# Replacements in a nanobody against TusC

The target is the sulfurtransferase complex subunit TusC from Moraxellaceae.

Target sequence: MVKSILVIFSQGAGTGQTLLEALSATMVLATFGLNVKVCLLNEAISLLQAPIRSSTPDYQQPFKSAYAMLESFEFYDLLPIWVCQNQQAQLQHFSSSIEHELVDLDPALLSQFDQVLYW

Starting nanobody, with both chains numbered sequentially as shown: EVQLVESGGGLVQPGGSLRLSCAASGRTSDALAYGWFRQAPGKGRELVASILGEGSITYYPDSVEGRFTISRDNAKRMVYLQMNSLRAEDTAVYYCAAIVFDEDEGLEYYWGQGTQVTVSS

Here is the predicted structure of the unmutated complex.
């Protein structure tokens, strides 16, 4: 039976290298043939906002790299990304090319996965 | 840009142990993860262990969890696979892989040449 994994991100790009490690781990798990689903909570929904091209100074490499990794998700069957329904209002102001959908992240939904990783 | 050389394979009896080594060279700072994969005759290549980032995240499929342990020594640029409680079904060619992210091409795998592990009485 193929293992199903829910990966939850709750922190924004301000976590820097830890965020990039978690995003890369998610993509690597997906290439192993696992059923991987990604959910963004709290500050992490800001990852869906496309960066402004002229505002990418060198020290913000984690922001640029993180969005580039999210753009790659379509090639690893990681889309759509889940966002909690209670953050719909915040999400409406984002400009994003990354496919996402709203969910109610409750215990019944979580129990459908063999493993939940909170990153 | 990453070169990998495996060693440590061989013949071992069921229940025995082996430790595989993978020497990494080249631009190893570009690697997001290392993994050990195996390929038995007539089967596809399958993951048996991965270690991500600087070693804080490891993953094992159910078939080897509790028996295999991946580790790395960043200073020596080595990745290891400790295999315990070996079974006949673990017989395969084992490959070390380095996984690099490229913004233009996505995840790229670099592979070693493989080392044979044979579990037979």
């Amino acid at each position: 039976m193929v293992k199903s994994i829910l990966v939850i991100f709750s922190q924004g790009a301000g976590t820097g290298q830890t965020l990039l490690e978690a995003l890369s781990a998610t993509m690597v798990l997906a290439t192993f043939g696992l059923n991987v689903k990604v959910c963004l909570l709290n500050e992490a929904i800001s990852l869906l906002q496309a960066p402004i091209r002229s505002s990418t100074p060198d020290y913000q490499q984690p922001f640029k790299s993180a969005y580039a990794m999210l753009e790659s998700f379509e090639f690893y069957d990681l889309l759509p990304i889940w966002v909690c329904q209670n953050q719909q209002a915040q999400l409406q102001h984002f400009s994003s090319s990354i496919e996402h959908e709203l969910v109610d992240l409750d215990p019944a939904l979580l129990s459908q996965f063999d493993q939940v990783l909170y990153w | 840009e990453v070169q990998l050389v495996e060693s440590g394979g061989g013949l071992v009896q069921p229940g025995g142990s082996l430790r595989l080594s993978c020497a990494a060279s080249g631009r190893t700072s570009d690697a997001l993860a290392y993994g050990w994969f195996r390929q038995a005759p007539g089967k596809g290549r399958e993951l048996v262990a991965s270690i991500l980032g600087e070693g804080s995240i490891t993953y094992y499929p159910d078939s080897v969890e509790g028996r295999f342990t991946i580790s790395r020594d960043n200073a020596k640029r080595m990745v290891y696979l400790q295999m315990n409680s070996l079974r006949a079904e673990d017989t395969a060619v084992y490959y070390c892989a380095a996984i690099v992210f490229d913004e233009d091409e996505g995840l790229e795998y670099y592979w070693g040449q493989g080392t044979q592990v044979t579990v037979s009485s």

The structures and binding effects described here are all computed estimates, and only experiments could confirm them.

## 1. L32F + E54Q + Y59E

The first mutant changes three binder residues. L32, in CDR1, rests against target S24. E54, in CDR2, makes only slight contact with target E21. Y59, also in CDR2, lies against target I5, L29 and L34. The replacements are phenylalanine, glutamine and glutamate, respectively.

This mutant is inferior to the parent sequence by the score, so the parent is kept. The model gives no reliable placement for it, so its new contacts cannot be read. One plausible reason is that Y59E puts a charge where an aromatic ring had met hydrophobic side chains, but the three replacements are not separated.

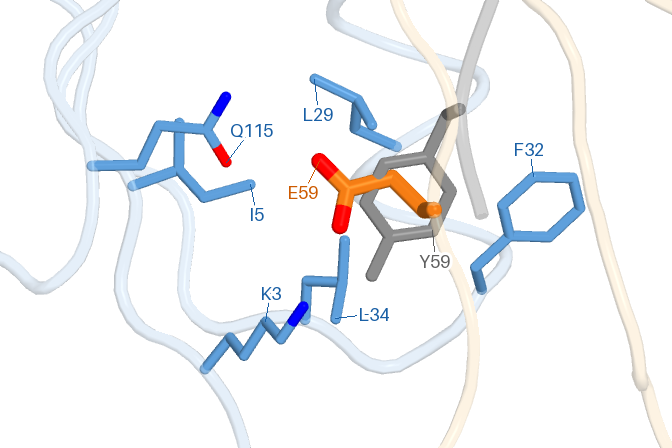
Close-up of Y59E, with the old side chain in gray, the new one in orange and target residues, including I5, L29 and L34, in blue. These views use one predicted model apiece and draw its polar contacts as dashes; the discussion ignores those that don't recur across predictions.

## 2. L32D + T58I

L32 is replaced again, this time by aspartate. In the parent sequence it touches S24 through a hydrophobic side chain. T58, in CDR2, has no steady contact with the target and becomes isoleucine.

The mutant is predicted to bind far better, and both replacements are carried forward. D32 still touches S24 and now hydrogen-bonds to it, while I58 has no steady contact of its own. Nearby, L52 gains L29 as Y59 loses it. A likely reason is that a polar side chain suits the serine better than leucine does, though the share owed to T58I is unknown.

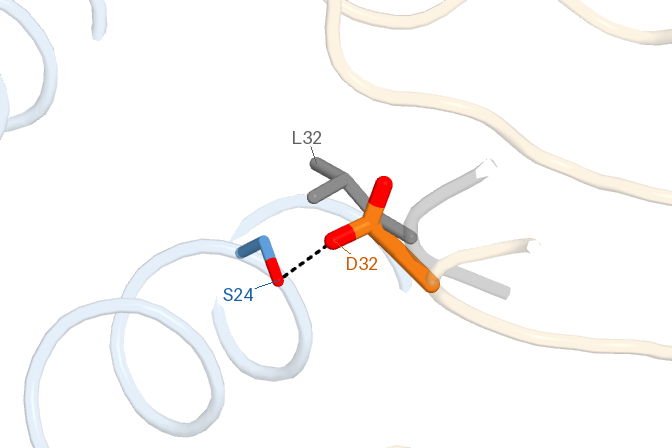
Close-up of L32D beside target S24.

## 3. G53F + Y59P + F101W

G53, in CDR2, has no steady target contact. Y59 now lies against K3 and L34, and F101, in CDR3, sits against M27 and M69. They become phenylalanine, proline and tryptophan.

Predicted affinity is higher, and the parent sequence takes on all three replacements. The binder shifts on the target. F53 reaches E21, A22, A25 and W119, P59 touches K3 and Q115, and W101 keeps both methionines while adding S24. L52 exchanges A25 and V28 for W119. The added aromatic surface probably helps, even though D30 and D32 now lie near E21, which is also negatively charged.

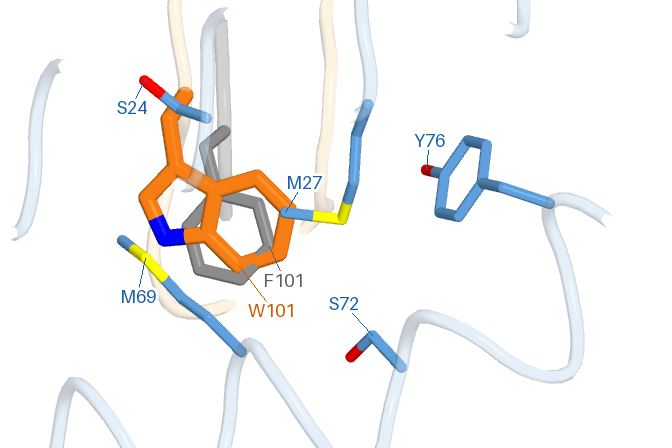
Close-up of F101W among target residues S24, M27, M69, S72 and Y76.

## 4. S56K + P59A + Y109H

S56, in CDR2, grazes L117. P59 touches K3 and Q115. Y109, in CDR3, hydrogen-bonds to T31 and lies against T31 and F32. The replacements are lysine, alanine and histidine.

The mutant is expected to be a much weaker binder, and the parent sequence stands. With no dependable pose, the model cannot show which contacts fail. Histidine has a smaller, more polar ring than tyrosine, which may suit F32 less well, but lysine or alanine could equally be responsible.

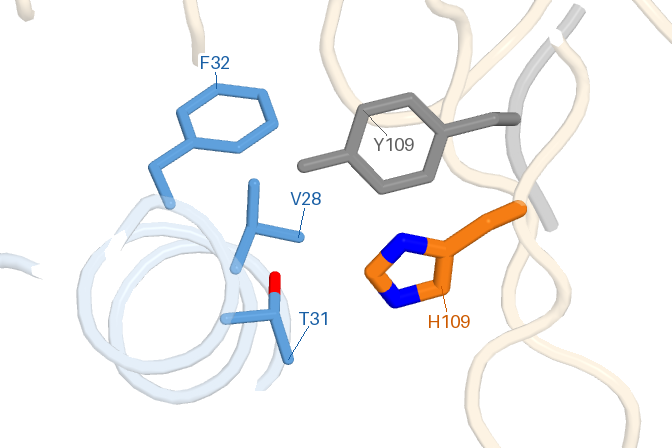
Close-up of Y109H near target V28, T31 and F32.

## 5. S56D + I99V

S56, which grazes L117, becomes aspartate. I99, in CDR3, lies against V28 and F32 and becomes valine, a slightly smaller hydrophobic residue.

This mutant underperforms the parent sequence in silico by a wide margin and is set aside. V99 keeps both of its neighbors, and D56 makes only slight contact with W119. Elsewhere, E54 loses the hydrogen bond it makes to W119 in the parent, while D30 and D32 move away from E21. The new charge at position 56 may disturb E54, since valine preserves the contacts at 99.

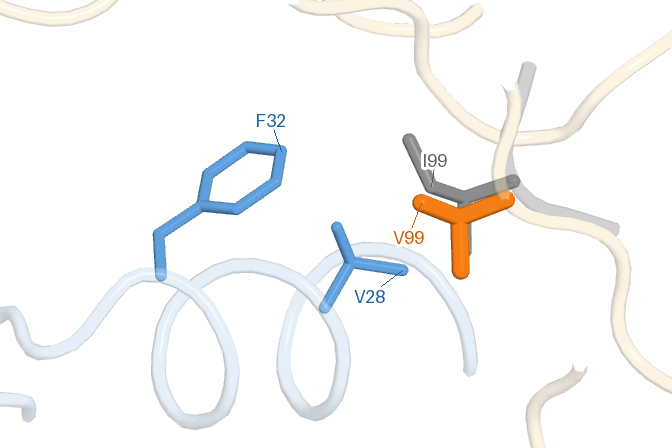
Close-up of I99V against target V28 and F32.

## 6. L52I + S56D

Aspartate again replaces S56, this time with isoleucine in place of L52. In the parent sequence, L52 lies against L29 and W119, and S56 has its slight contact with L117.

By the score the mutant is far inferior, so neither replacement is kept. I52 touches the same two target residues as leucine did. D56 now hydrogen-bonds to W119, but E54 loses its own bond there. One polar contact seems to be traded for another, and the contacts do not explain why the loss is so large.

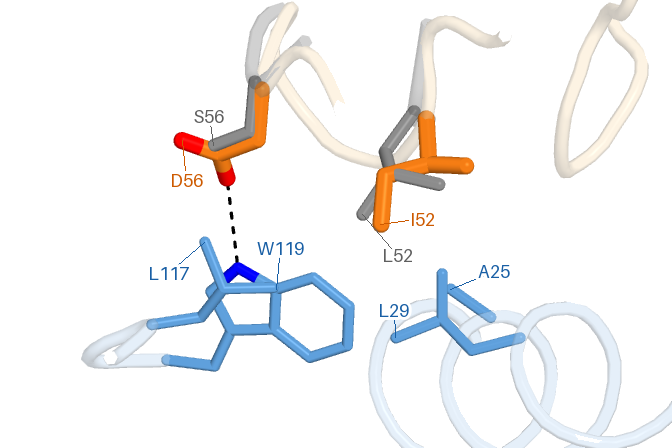
Close-up of L52I and S56D near target A25, L29, L117 and W119.

## 7. E54F + P59Y

E54 hydrogen-bonds to W119 and lies against it, and here it becomes phenylalanine. P59, beside K3 and Q115, reverts to the tyrosine of the starting design.

The mutant is predicted to bind worse, and the parent sequence is unchanged. F54 sits against E21, and Y59 meets K3 and L34. L52 leaves W119 for A25 and V28, while F53 gains T18. Phenylalanine's side chain cannot replace the hydrogen bond to W119 and instead meets a charged residue, a plausible cause, although P59Y may also contribute.

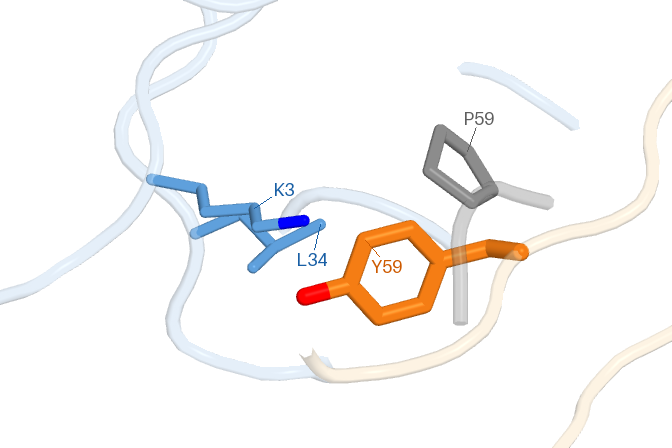
Close-up of P59Y near target K3 and L34, with the old binder laid onto the new pose.

## 8. D30S + L107T + E108L

D30, in CDR1, lies close to E21, and both are negatively charged. L107, in CDR3, sits against M27, V28 and Y76. Its neighbor E108 has no steady target contact. The replacements are serine, threonine and leucine.

The mutant outperforms the parent sequence in silico, and all three replacements are carried forward. S30 and L108 have no steady contact. T107 touches T31 and hydrogen-bonds to Y76 through both its backbone and its side chain. D32 moves away from E21 to lie against A25 and V28, and I58 exchanges L29 for F32. Less negative charge facing E21 is a reasonable explanation, but the three effects are not separated.

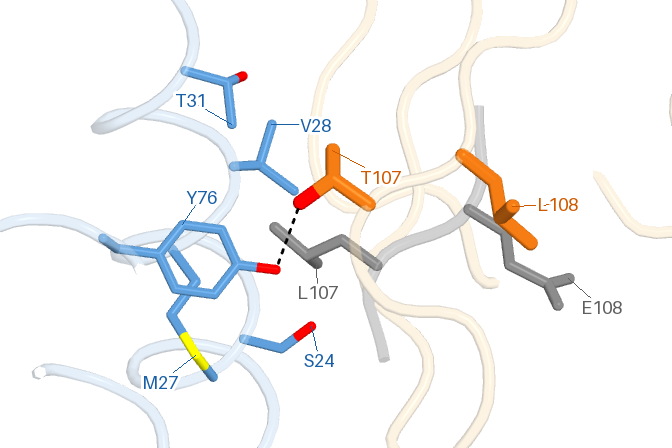
Close-up of L107T and E108L near target S24, M27, V28, T31 and Y76.

## 9. L52I + S56D + E105Y

The pair from mutant 6 returns on the new parent sequence, where L52 touches W119 and S56 still grazes L117. Added to it is tyrosine at E105, a CDR3 residue with no steady contact.

Predicted affinity is lower, and the parent sequence remains in place. I52 touches A25, L29 and W119. D56 lies against L117 and hydrogen-bonds to W119, while Y105 finds no steady partner. E54 gives up W119 and ends near E21. That exchange of a hydrogen bond for a pair of like charges may account for the loss, despite the wider reach of I52.

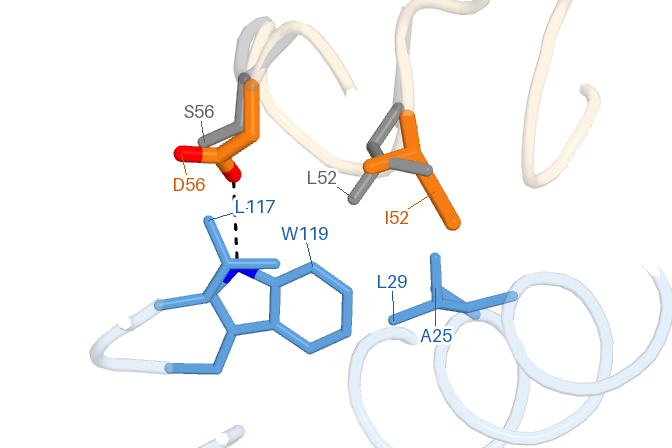
Close-up of L52I and S56D on the newer parent, near target A25, L29, L117 and W119.

## 10. I57F + W101D

I57, in CDR2, makes a hydrogen bond to Q115 through its backbone. W101 lies against S24, M27, M69 and Y76, and also hydrogen-bonds to Y76. The replacements are phenylalanine and aspartate.

This is expected to be a far weaker binder, and it is not adopted. The model offers no trustworthy pose. Aspartate is small and charged, so it probably cannot fill the place of a large aromatic side chain between two methionines. Any contribution from I57F remains hidden.

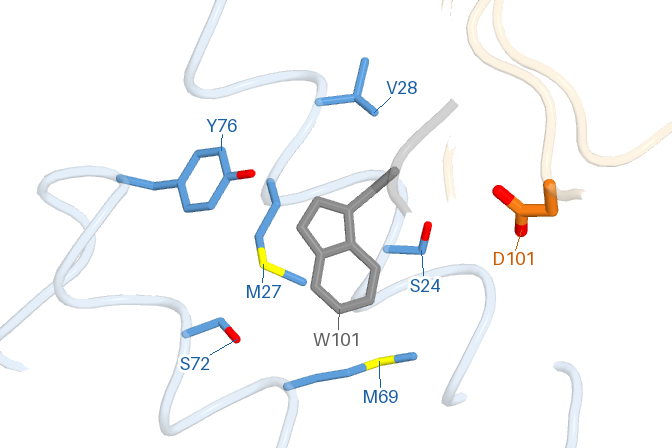
Close-up of W101D near target S24, M27, M69 and Y76, with the variant laid onto the earlier design's pose.

## 11. L52Y + V100I + G106L

L52 touches W119. In CDR3, V100 has a slight contact with V28, and G106 has one with Y76. They become tyrosine, isoleucine and leucine.

The mutant is much inferior by the score, leaving the parent sequence as it was. Its placement is too uncertain to interpret contact by contact. All three replacements are bulkier than the residues they displace, so crowding is possible, but nothing shows which one matters.

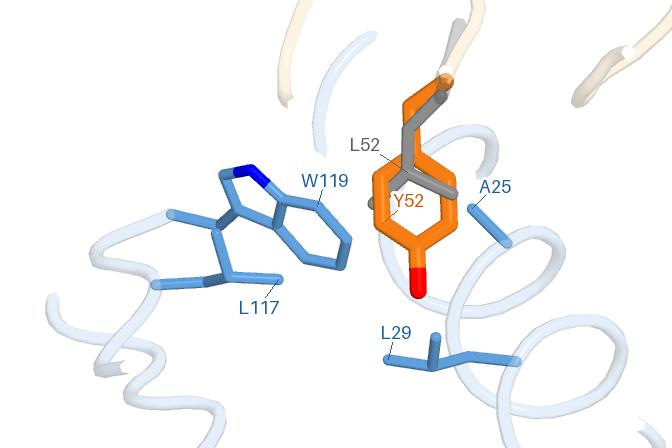
Close-up of L52Y near target A25, L29, L117 and W119, with the variant laid onto the earlier design's pose.

## 12. F53R + I58L + W101Y

F53 lies against E21, A22, A25 and W119. I58 touches I5 and F32, and W101 keeps its place among S24, M27, M69 and Y76. Arginine, leucine and tyrosine replace them.

The mutant is predicted to bind far worse, and the parent sequence holds. Again, no pose is reliable. Arginine could in principle attract E21, but it gives up the aromatic ring facing A22, A25 and W119. That may be costly, though the other two replacements also alter contact residues.

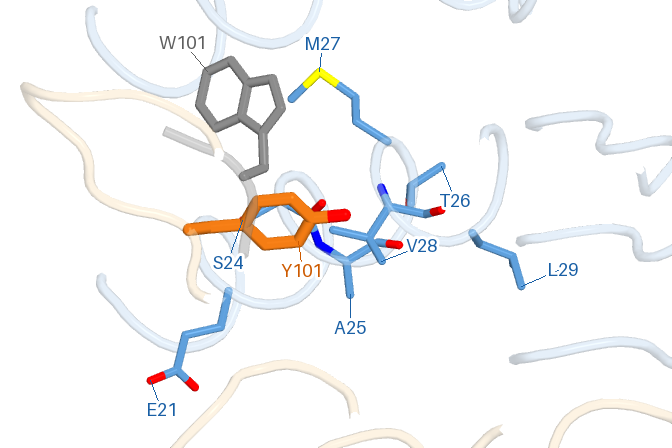
Close-up of W101Y near target S24, M27 and V28, with the variant laid onto the earlier design's pose.

## 13. S50T + I57V + I58V

Three CDR2 residues change modestly. S50, which touches F32, becomes threonine. I57, with its backbone hydrogen bond to Q115, and I58, against I5 and F32, both become valine.

In silico, the mutant underperforms the parent sequence, which is retained. T50 still touches F32, and V57 keeps the backbone bond. V58, however, meets L29 instead of I5 and F32. The side-chain hydrogen bond from T107 to Y76 and the one from Y109 to T31 are both lost. Valine's smaller size at 58 may be part of the cause.

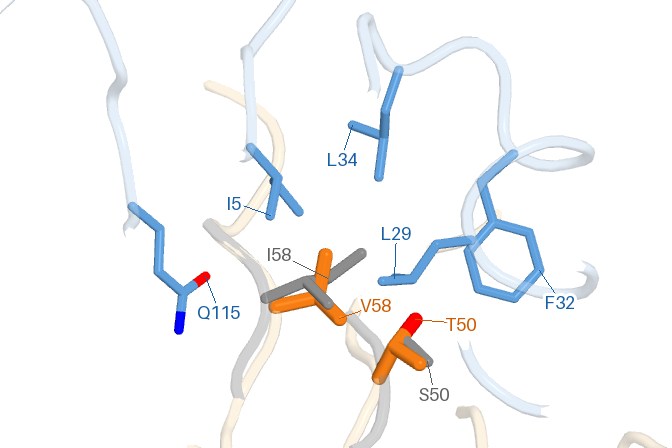
Close-up of S50T and I58V near target I5, L29, F32, L34 and Q115.

## 14. V100Q + W101V + T107V

These are three CDR3 replacements. V100 grazes V28, W101 has its contacts with S24, M27, M69 and Y76, and T107 touches T31 and bonds twice to Y76.

Predicted affinity is about the same, so the parent sequence stays. Q100 has no steady contact, and V101 retains only S24 and M27. V107 spreads over M27, V28, T31 and Y76 and keeps the backbone hydrogen bond. D32 loses its bond to S24. The broader hydrophobic contact at 107 perhaps offsets what is lost at 101.

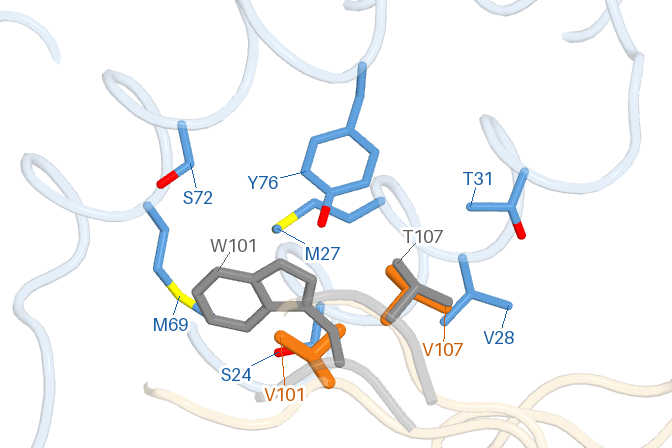
Close-up of W101V and T107V near target S24, M27, V28, T31, M69 and Y76.

## 15. A33V + I58L + Y109D

A33, in CDR1, lightly touches V28 and F32. I58 lies against I5 and F32, and Y109 hydrogen-bonds to T31 while resting on F32. The replacements are valine, leucine and aspartate.

The mutant is expected to be a much weaker binder and is dropped. V33 makes firmer contact with V28 and F32, but L58 touches only L29, and D109 has no steady contact. The salt bridge from E65 to K3 also disappears. A short, charged side chain seems a poor substitute for tyrosine beside F32.

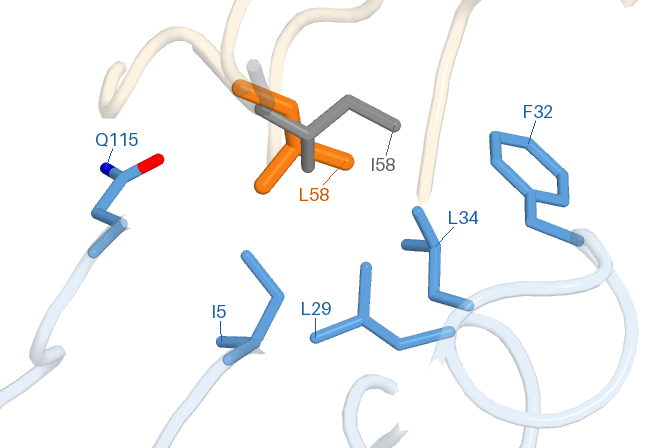
Close-up of I58L near target I5, L29, F32, L34 and Q115.

## 16. I99V + V100G

I99V returns, now paired with glycine at V100. I99 lies against V28 and F32, and V100 has its slight contact with V28.

By the score this mutant is level with the parent sequence, which is kept. V99 holds both contacts, G100 still grazes V28, and A33 gains F32. The smaller side chains seem to cost little here, probably because the hydrophobic contact at 99 survives.

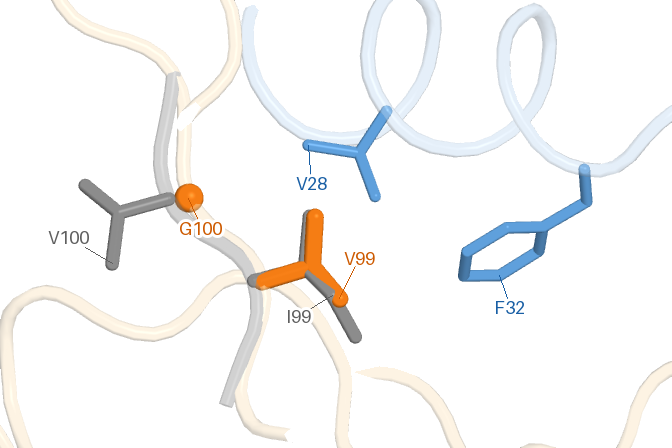
Close-up of I99V and V100G near target V28 and F32.

## 17. L52F + E54L + Y109F

L52 touches W119, E54 hydrogen-bonds to W119 and lies against it, and Y109 hydrogen-bonds to T31 beside F32. Phenylalanine, leucine and phenylalanine take their places.

The mutant is far inferior by the score, and the parent sequence is not altered. F52 spreads over V28, L29, F32 and W119, yet L54 only grazes Y118 and F109 only grazes F32. The salt bridge from E65 to K3 is lost as well. Neither L54 nor F109 has a side chain able to hydrogen-bond, which may outweigh the extra contact at 52.

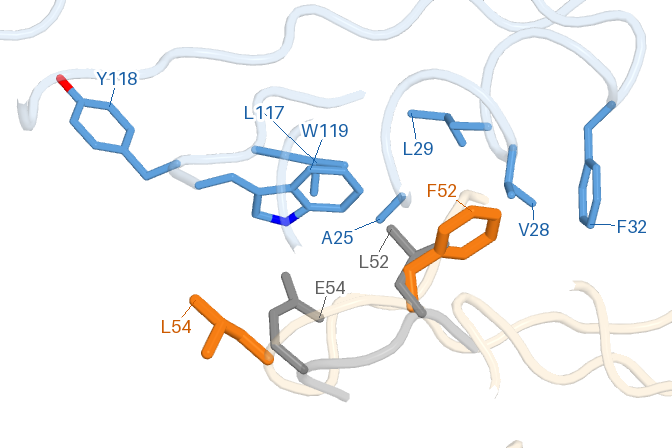
Close-up of L52F and E54L near target V28, L29, F32, Y118 and W119.

## 18. L52G + F53W + E54S

Three adjacent CDR2 residues change. L52 touches W119, F53 covers E21, A22, A25 and W119, and E54 hydrogen-bonds to W119. They become glycine, tryptophan and serine.

This mutant is predicted to bind far worse, and the parent sequence stands. No pose is dependable. Glycine has no side chain to offer W119, and serine is shorter than glutamate, so contact there is probably reduced, but the effect of F53W cannot be judged separately.

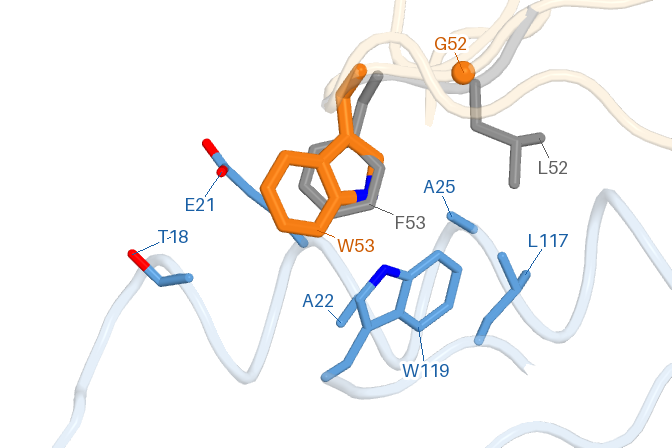
Close-up of L52G and F53W near target E21, A22, A25 and W119, with the variant laid onto the earlier design's pose.

## The best design

The best design overall is mutant 8, which is predicted to bind far better than the starting nanobody. It combines D30S, L32D, G53F, T58I, Y59P, F101W, L107T and E108L.

Best sequence: EVQLVESGGGLVQPGGSLRLSCAASGRTSSADAYGWFRQAPGKGRELVASILFEGSIIPYPDSVEGRFTISRDNAKRMVYLQMNSLRAEDTAVYYCAAIVWDEDEGTLYYWGQGTQVTVSS

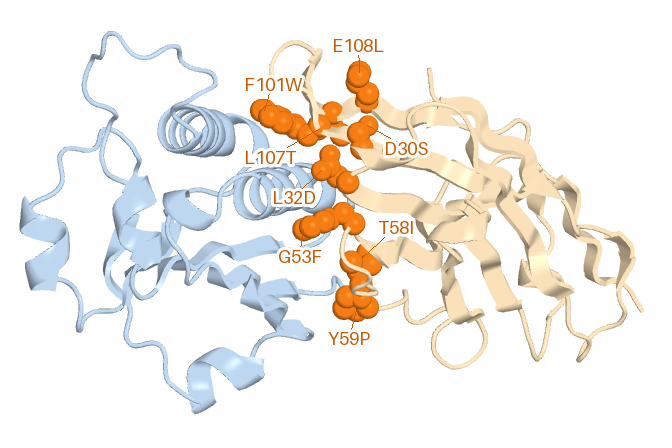
The whole final complex, with the target in pale blue, the binder in pale orange and the side chains that differ from the start shown as orange spheres.

## What this target wants from a binder

The predictions favor a binder that covers a largely hydrophobic surface and places a few polar groups precisely. In CDR1, aspartate at 32 suits S24, whereas a negative charge at 30 is best avoided because E21 lies nearby.

In CDR2, the favored residues are leucine at 52, phenylalanine at 53 and glutamate at 54, all meeting W119. Every replacement tried at these positions since F53 arrived belongs to a losing mutant. Position 56 favors small, uncharged serine: aspartate appears in three losing mutants and lysine in one. Isoleucine at 58 and proline at 59 belong to the best design, and no alternative tried since has improved on them.

In CDR3, tryptophan at 101 fills the space around M27, M69 and Y76. Aspartate and tyrosine there occur in losing mutants, while valine breaks even only alongside T107V and V100Q. Position 107 accepts threonine or perhaps valine. Tyrosine at 109 serves both T31 and F32, and histidine, aspartate and phenylalanine all accompany large losses. Valine at 99 looks tolerable. In the framework, D62 and E65 form salt bridges with K3 and are worth keeping.

Most of these replacements were tested in groups, so each preference is a hypothesis to test one residue at a time.